# Mutating a nanobody against a helical face of PhoU

A leucine, greasy among its many charged neighbours, marked the site on PhoU, the phosphate-specific transport system accessory protein from Pseudomonadota. The binder was a 126-residue nanobody, numbered sequentially rather than by an antibody scheme.

Target sequence: MENLHLGQHISQQFNEELEEIRNKVLEMGGIVEDQVGRAVTALVEGDMALARQVVADDYRVNALEVEIDEECTRIVARRQPAASDLRLVMAVIKTISDLERIGDEAKRVARMVEDEHAGAMAEDVRNELEHMGDQVREMLRMILDAFARTDVETAAQVVELDHRVDTKYVSITRQLITYMAQDPKNIPRVINILWAARAMERIGDRCGNIAEYLFYLVHGRDVRHPRSRQRVAEESSNPDDVQSPTQR

Starting nanobody: EVQLQASGGGLVQAGGSLRLSCAASGRTRRIFTMAWFRQAPGKEREFVTAIRLAAGRTSYTDSVKGRFTISRDNAKNTVYLEMNSLKPEDTAVYYCATTTEYRSEIPVRPSQYDYWGQGTQVTVSS

That leucine, target L26, lay against binder F32 in the CDR1 loop and Y102 in CDR3, while CDR2 met target E27 and I31. All structures and binding changes here were computed, and none was measured in a laboratory.

Each mutant was built on the running best, initially the starting nanobody. Mutated residues always belong to the binder, and the partners they touched belong to the target.

## Mutant 1: F32->Y, R57->K, R103->V, S104->F

F32 rested on N23 and L26, and S104 lay against R141 while hydrogen-bonding to D145. R57 in CDR2 faced like charges at R137 and R141, as R103 did at R149. Were the binder to adopt these mutations, the predicted result would be a large loss of binding. No reliable pose emerged. Phenylalanine lacks serine's hydroxyl, one possible cause among several.

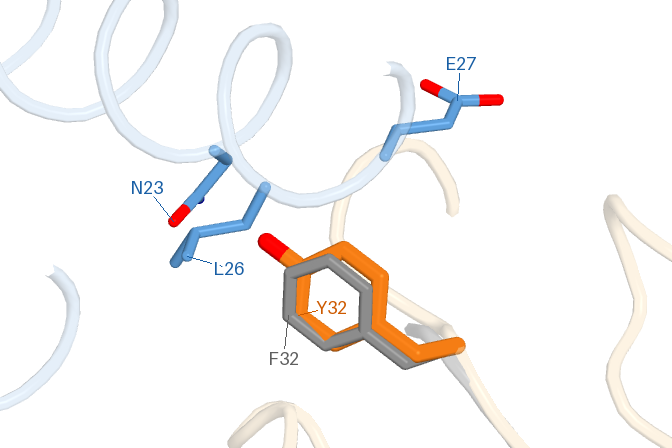
F32->Y overlaid on the earlier pose near target N23, L26 and E27, with the old side chain gray, the new one orange and target residues blue. Here and below, any dashes link polar atoms that lie close in one sampled model; a bond that most other predictions lack is treated as absent in the text.

## Mutant 2: F32->L, R57->F, Y102->F, S104->N

Y102 covered L26, L144 and A148 and made a backbone hydrogen bond to R149. It changed alongside F32, R57 and the D145-bonding S104. The predicted takeaway was that binding deteriorated sharply. The binder's placement became uncertain, perhaps because both rings over L26 were altered.

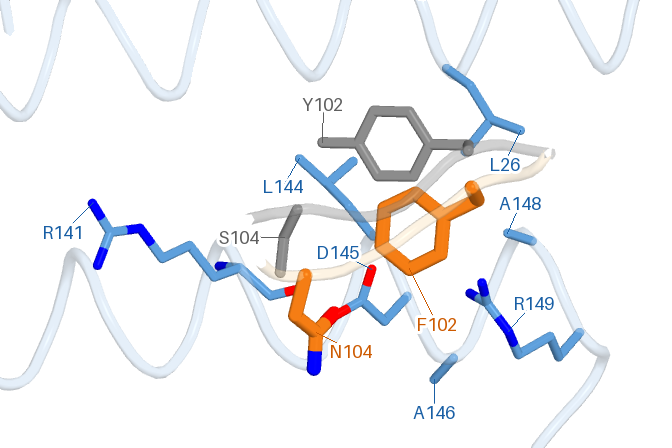
Y102->F and S104->N overlaid on the earlier pose near target L26, L144 and D145.

## Mutant 3: R30->Y, F32->L, A54->P, R57->K

R30 leaned on E19, while A54 touched E27 and I31 and formed a backbone hydrogen bond with R60. With F32 and R57 also replaced, the set seemed to hurt modelled binding badly. No trustworthy complex formed. Proline may have distorted CDR2, or leucine may have covered L26 poorly.

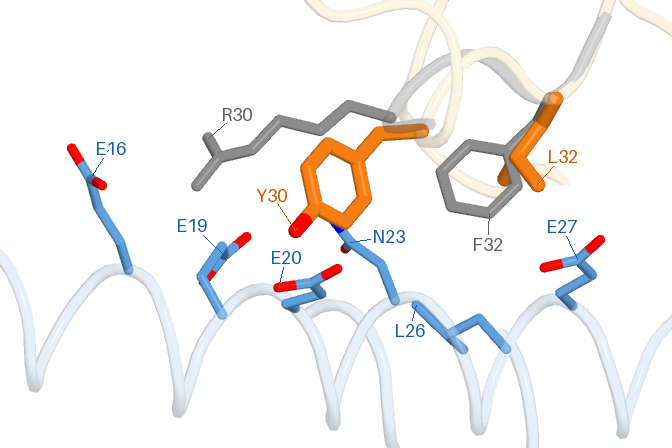
R30->Y and F32->L overlaid on the earlier pose near target E19, N23 and L26.

## Mutant 4: R27->K, R30->M, F32->V, R57->D

In CDR1, R27 grazed E16, R30 met E19 and F32 met L26, while CDR2's R57 lay near target arginines. Taking on these mutations would be expected to cost much of the binding. The pose was unresolved. Aspartate should complement arginines, but any benefit may have been outweighed by shrinking F32.

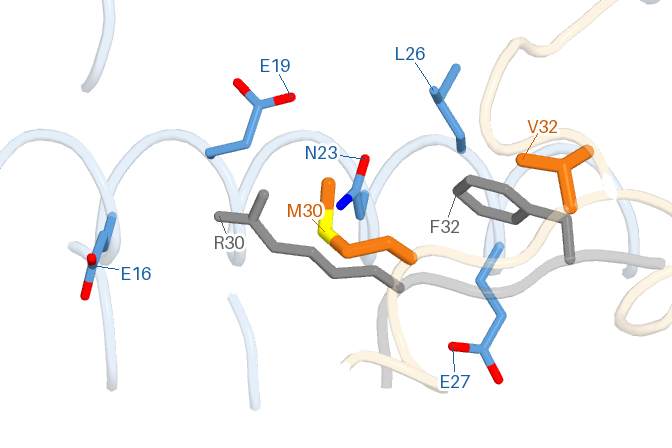
R30->M and F32->V near target E19, N23 and L26.

## Mutant 5: R30->S, T99->I, E101->Q

Only R30, against E19, had a steady partner; T99 and E101 in CDR3 had none. The computed verdict was a steep fall in binding. No convincing pose remained, and the original contacts offered little explanation, though the CDR3 pair might have supported the loop's shape.

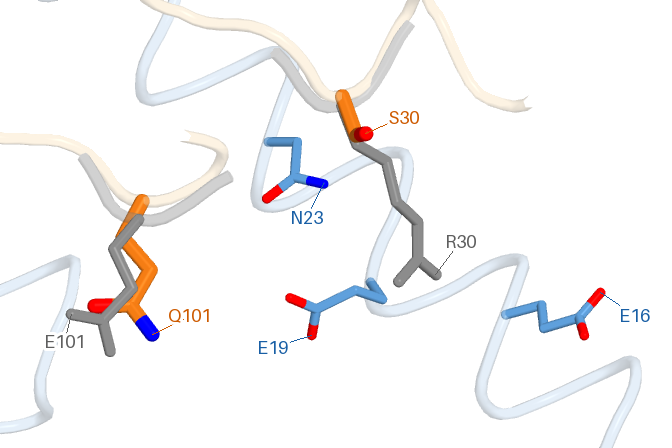
R30->S and E101->Q overlaid on the earlier pose near target E16, E19 and N23.

## Mutant 6: T28->I, A55->S, E101->I, R103->Y

T28 and E101 made no lasting contact. A55 in CDR2 brushed G30, D34 and R60, and R103 sat near R149. This combination appeared very harmful to predicted binding. The binder found no settled position. As in mutant 5, E101 had lost its charge, a suggestive but unproven link.

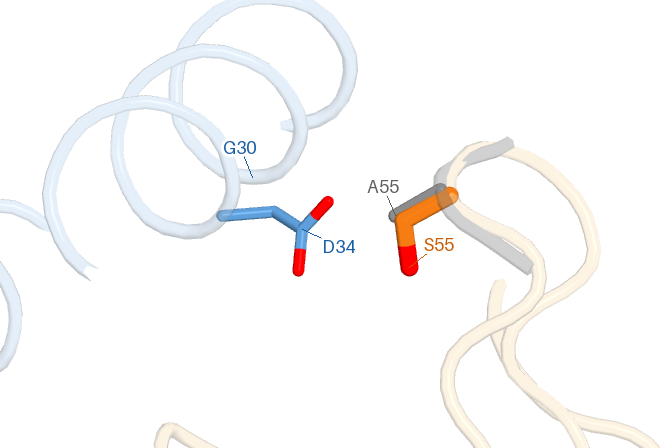
A55->S overlaid on the earlier pose near target G30 and D34.

## Mutant 7: R29->Y, Y102->F, S104->V

R29 in CDR1 formed a salt bridge with E20, Y102 covered the leucines, and S104 bonded to D145. Were all three replaced this way, predicted binding would drop greatly. No dependable pose was found. Removing a charge and two hydroxyls plausibly suited this polar surface poorly.

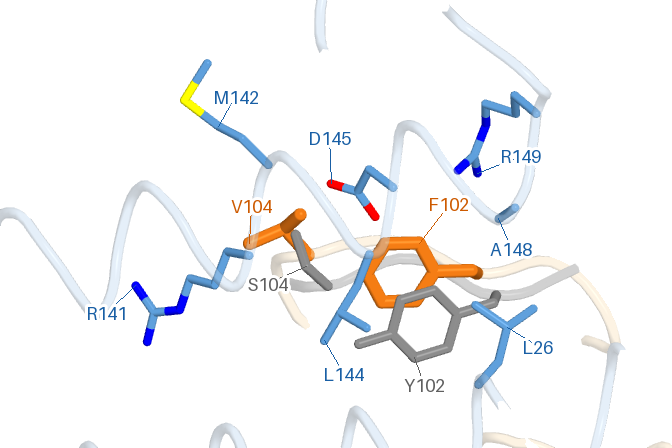
Y102->F and S104->V overlaid on the earlier pose near target L26, L144 and D145.

## Mutant 8: R30->S, I31->L, A55->S

R30 lay on E19, A55 skimmed G30, D34 and R60, and I31 had no steady partner. The upshot was far weaker modelled binding. The arrangement of the complex was left in doubt. The contacts did not explain why, although even an isomer like leucine could have shifted the neighbouring F32.

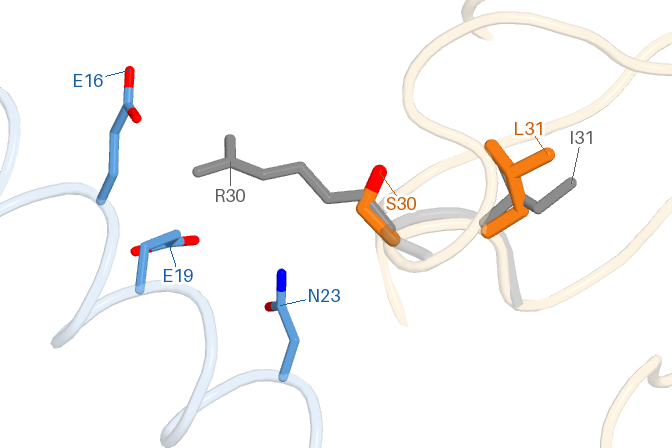
R30->S and I31->L overlaid on the earlier pose near target E16, E19 and N23.

## Mutant 9: R29->F, R30->Y, Y102->H, S104->Y

R29 and R30 engaged E20 and E19, while Y102 and S104 met L144 and D145, respectively. These aromatic replacements looked severely damaging to predicted binding. No credible pose resulted. Stripping positive charge from beside glutamates and crowding D145 were both possible causes.

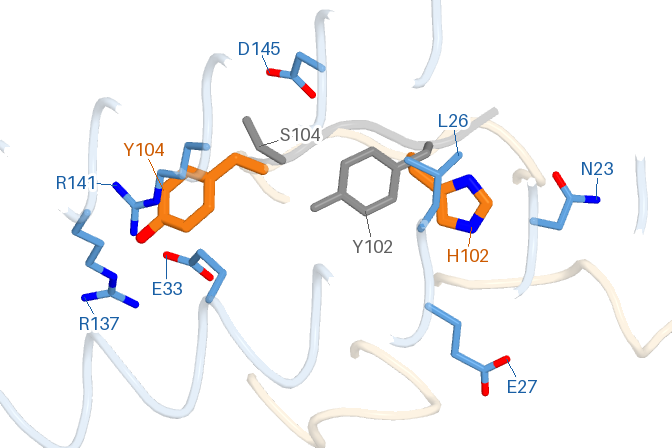
Y102->H and S104->Y overlaid on the earlier pose near target L26, R141 and D145.

## Mutant 10: R30->I, F32->W, R57->E, Y102->M

F32 and Y102 shared L26, R30 touched E19, and R57 faced R137 and R141. Adopting this set would bring a large predicted loss of binding. The binder could not be placed reliably. Bulky tryptophan and flexible methionine may have fitted L26 less well than the original rings.

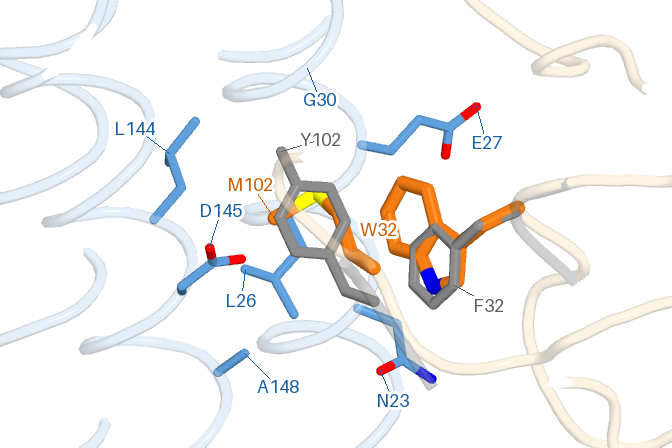
Y102->M and F32->W overlaid on the earlier pose near target N23, L26 and L144.

## Mutant 11: R30->S, A55->S, R109->K

R30 rested on E19, A55 lightly met G30, D34 and R60, and R109 in CDR3 had no regular partner. The finding was that predicted binding held roughly steady, so the running best stayed. S30 grazed N23, S55 settled against I31, and K109 remained free. The tolerance of both serines cast suspicion on I31->L in mutant 8.

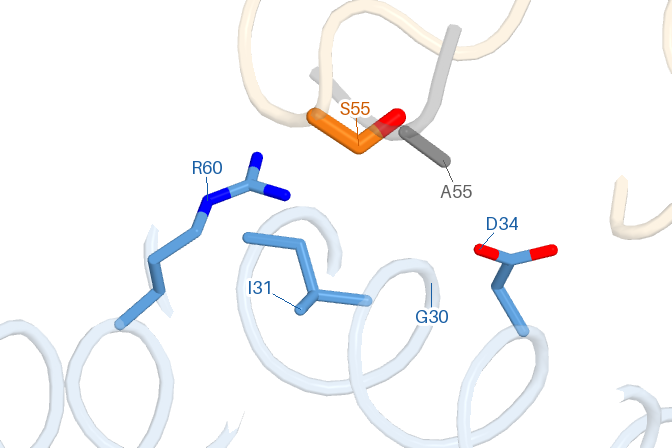
A55->S near target G30, I31, D34 and R60.

## Mutant 12: R27->Q, F32->Y, A55->G, S104->R

R27 and A55 made only glancing contacts, whereas F32 sat on L26 and S104 bonded to D145. This set seemed to weaken computed binding drastically. No firm pose appeared. Arginine could in principle pair with D145, but it also brought bulk and positive charge beside R141.

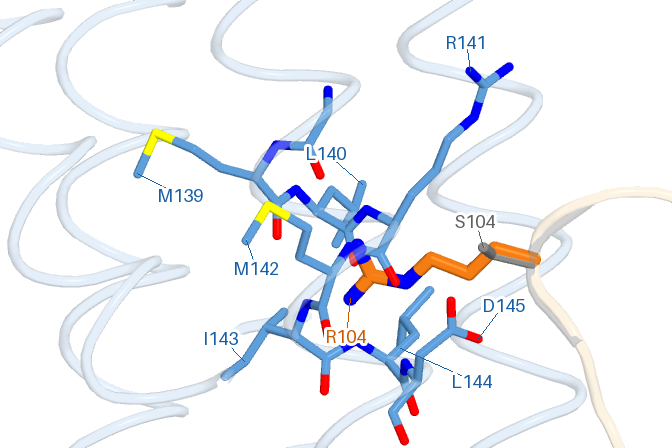
S104->R overlaid on the earlier pose near target R141, L144 and D145.

## Mutant 13: R30->S, R52->N, R103->Y

R30 touched E19, R52 in CDR2 had no steady partner, and R103 faced the like-charged R149. Were the binder to take on these mutations, the predicted result would be improved binding. All three were carried into a new running best.

S30 brushed N23, N52 stayed free, and Y103 lightly touched D145 and R149. The unchanged R57 gained a salt bridge with D34 and escaped its repulsion with R141. Less positive charge near the target's arginines probably helped, but no single mutation earned the credit; R103->Y had also been part of mutant 6.

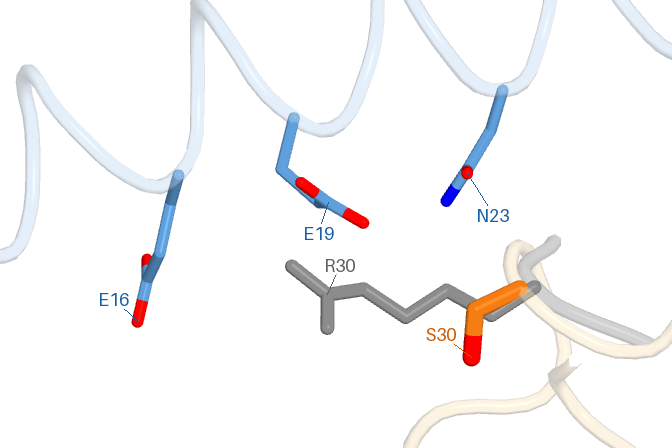
R30->S near target E16, E19 and N23.

## Mutant 14: S30->A, A55->S, I106->V, R109->K

In the running best, S30 grazed N23 and A55 lay against D34, while I106 and R109 in CDR3 lacked steady partners. The takeaway was that predicted binding improved, and this mutant became the running best.

A30 still grazed N23, and V106 and K109 stayed free. S55 and A54 both settled on G30, where the absent side chain allowed close approach. A54 lost its bond to R60, and R57 traded the D34 bridge for contact with the like-charged R141. Snugger CDR2 packing may have outweighed these costs.

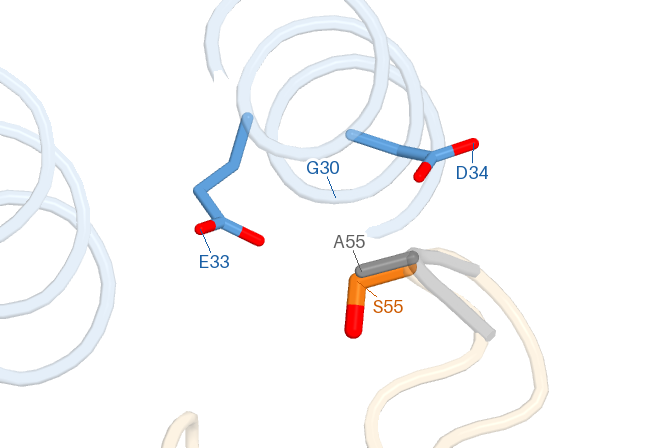
A55->S near target G30, E33 and D34, with the old binder laid onto the new pose.

## Mutant 15: A30->S, T33->S, V106->I

A30 just reached N23, while T33 in CDR1 and V106 had no consistent contact. The trio seemed to hurt predicted binding greatly and was not kept. The replacements made much the same contacts, but S55 lost its hold on G30. T33->S, the only side chain absent from both improved designs, may have acted indirectly.

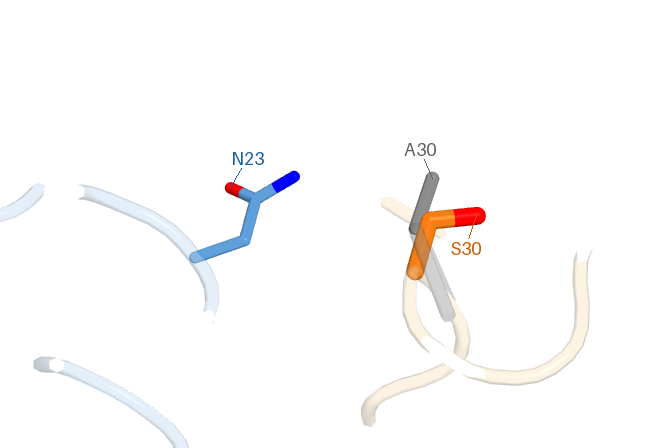
A30->S beside target N23.

## Mutant 16: A30->S, E101->S, V106->I

Again only A30 touched the target, faintly, at N23. Accepting these mutations would be predicted to cause a large loss of binding. No clear pose survived. Since S30 and I106 had been tolerated in mutant 13, suspicion fell on replacing E101, as in mutants 5 and 6, though contacts could not explain its role.

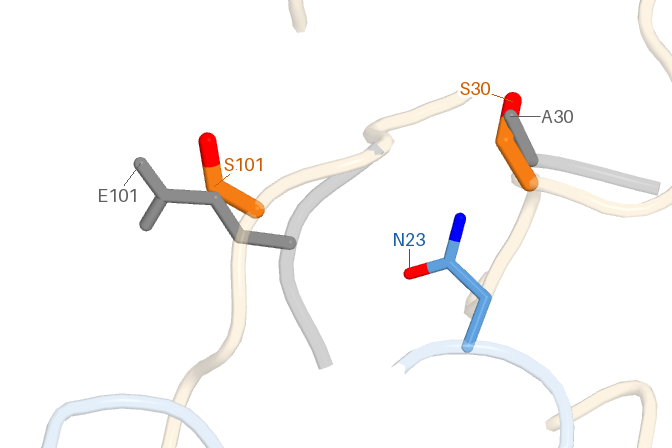
E101->S and A30->S overlaid on the earlier pose, with target N23 drawn.

## The design carrying R30->A, R52->N, A55->S, R103->Y, I106->V and R109->K

Mutant 14 was the overall best, with a confidently modelled interface and far better predicted binding than the starting nanobody.

Final sequence: EVQLQASGGGLVQAGGSLRLSCAASGRTRAIFTMAWFRQAPGKEREFVTAINLASGRTSYTDSVKGRFTISRDNAKNTVYLEMNSLKPEDTAVYYCATTTEYYSEVPVKPSQYDYWGQGTQVTVSS

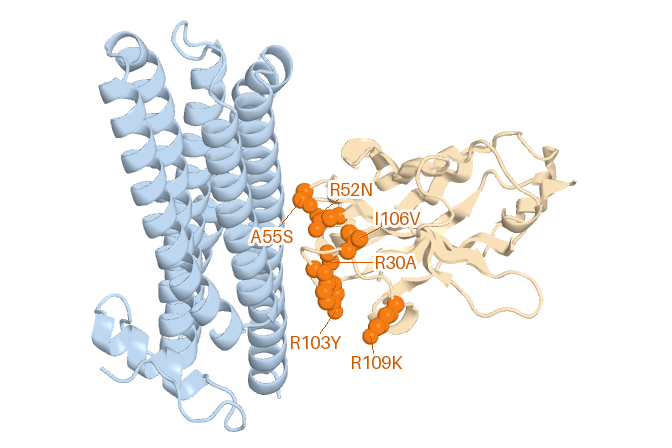
The final complex, with the target pale blue, the binder pale orange and side chains differing from the start as orange spheres.

The predictions favored aromatic binder residues over the target's leucines: F32 on N23 and L26, and Y102 on L26 and L144. They favored a small hydrogen-bonding S104 at D145, small A54 and S55 against G30, and an uncharged Y103 against R149. Salt bridges completed the interface, joining binder R29 to target E27 and E67, R57 to E33, and E105 to R141, although R29 and R57 also remained near like charges. Position 30 tolerated a small side chain.

The predictions argued against replacing binder F32, Y102 or R29, enlarging S104, or disturbing E101, I31 and T33, which may have shaped the loops. Because mutations always came in groups, these cautions remained inferences.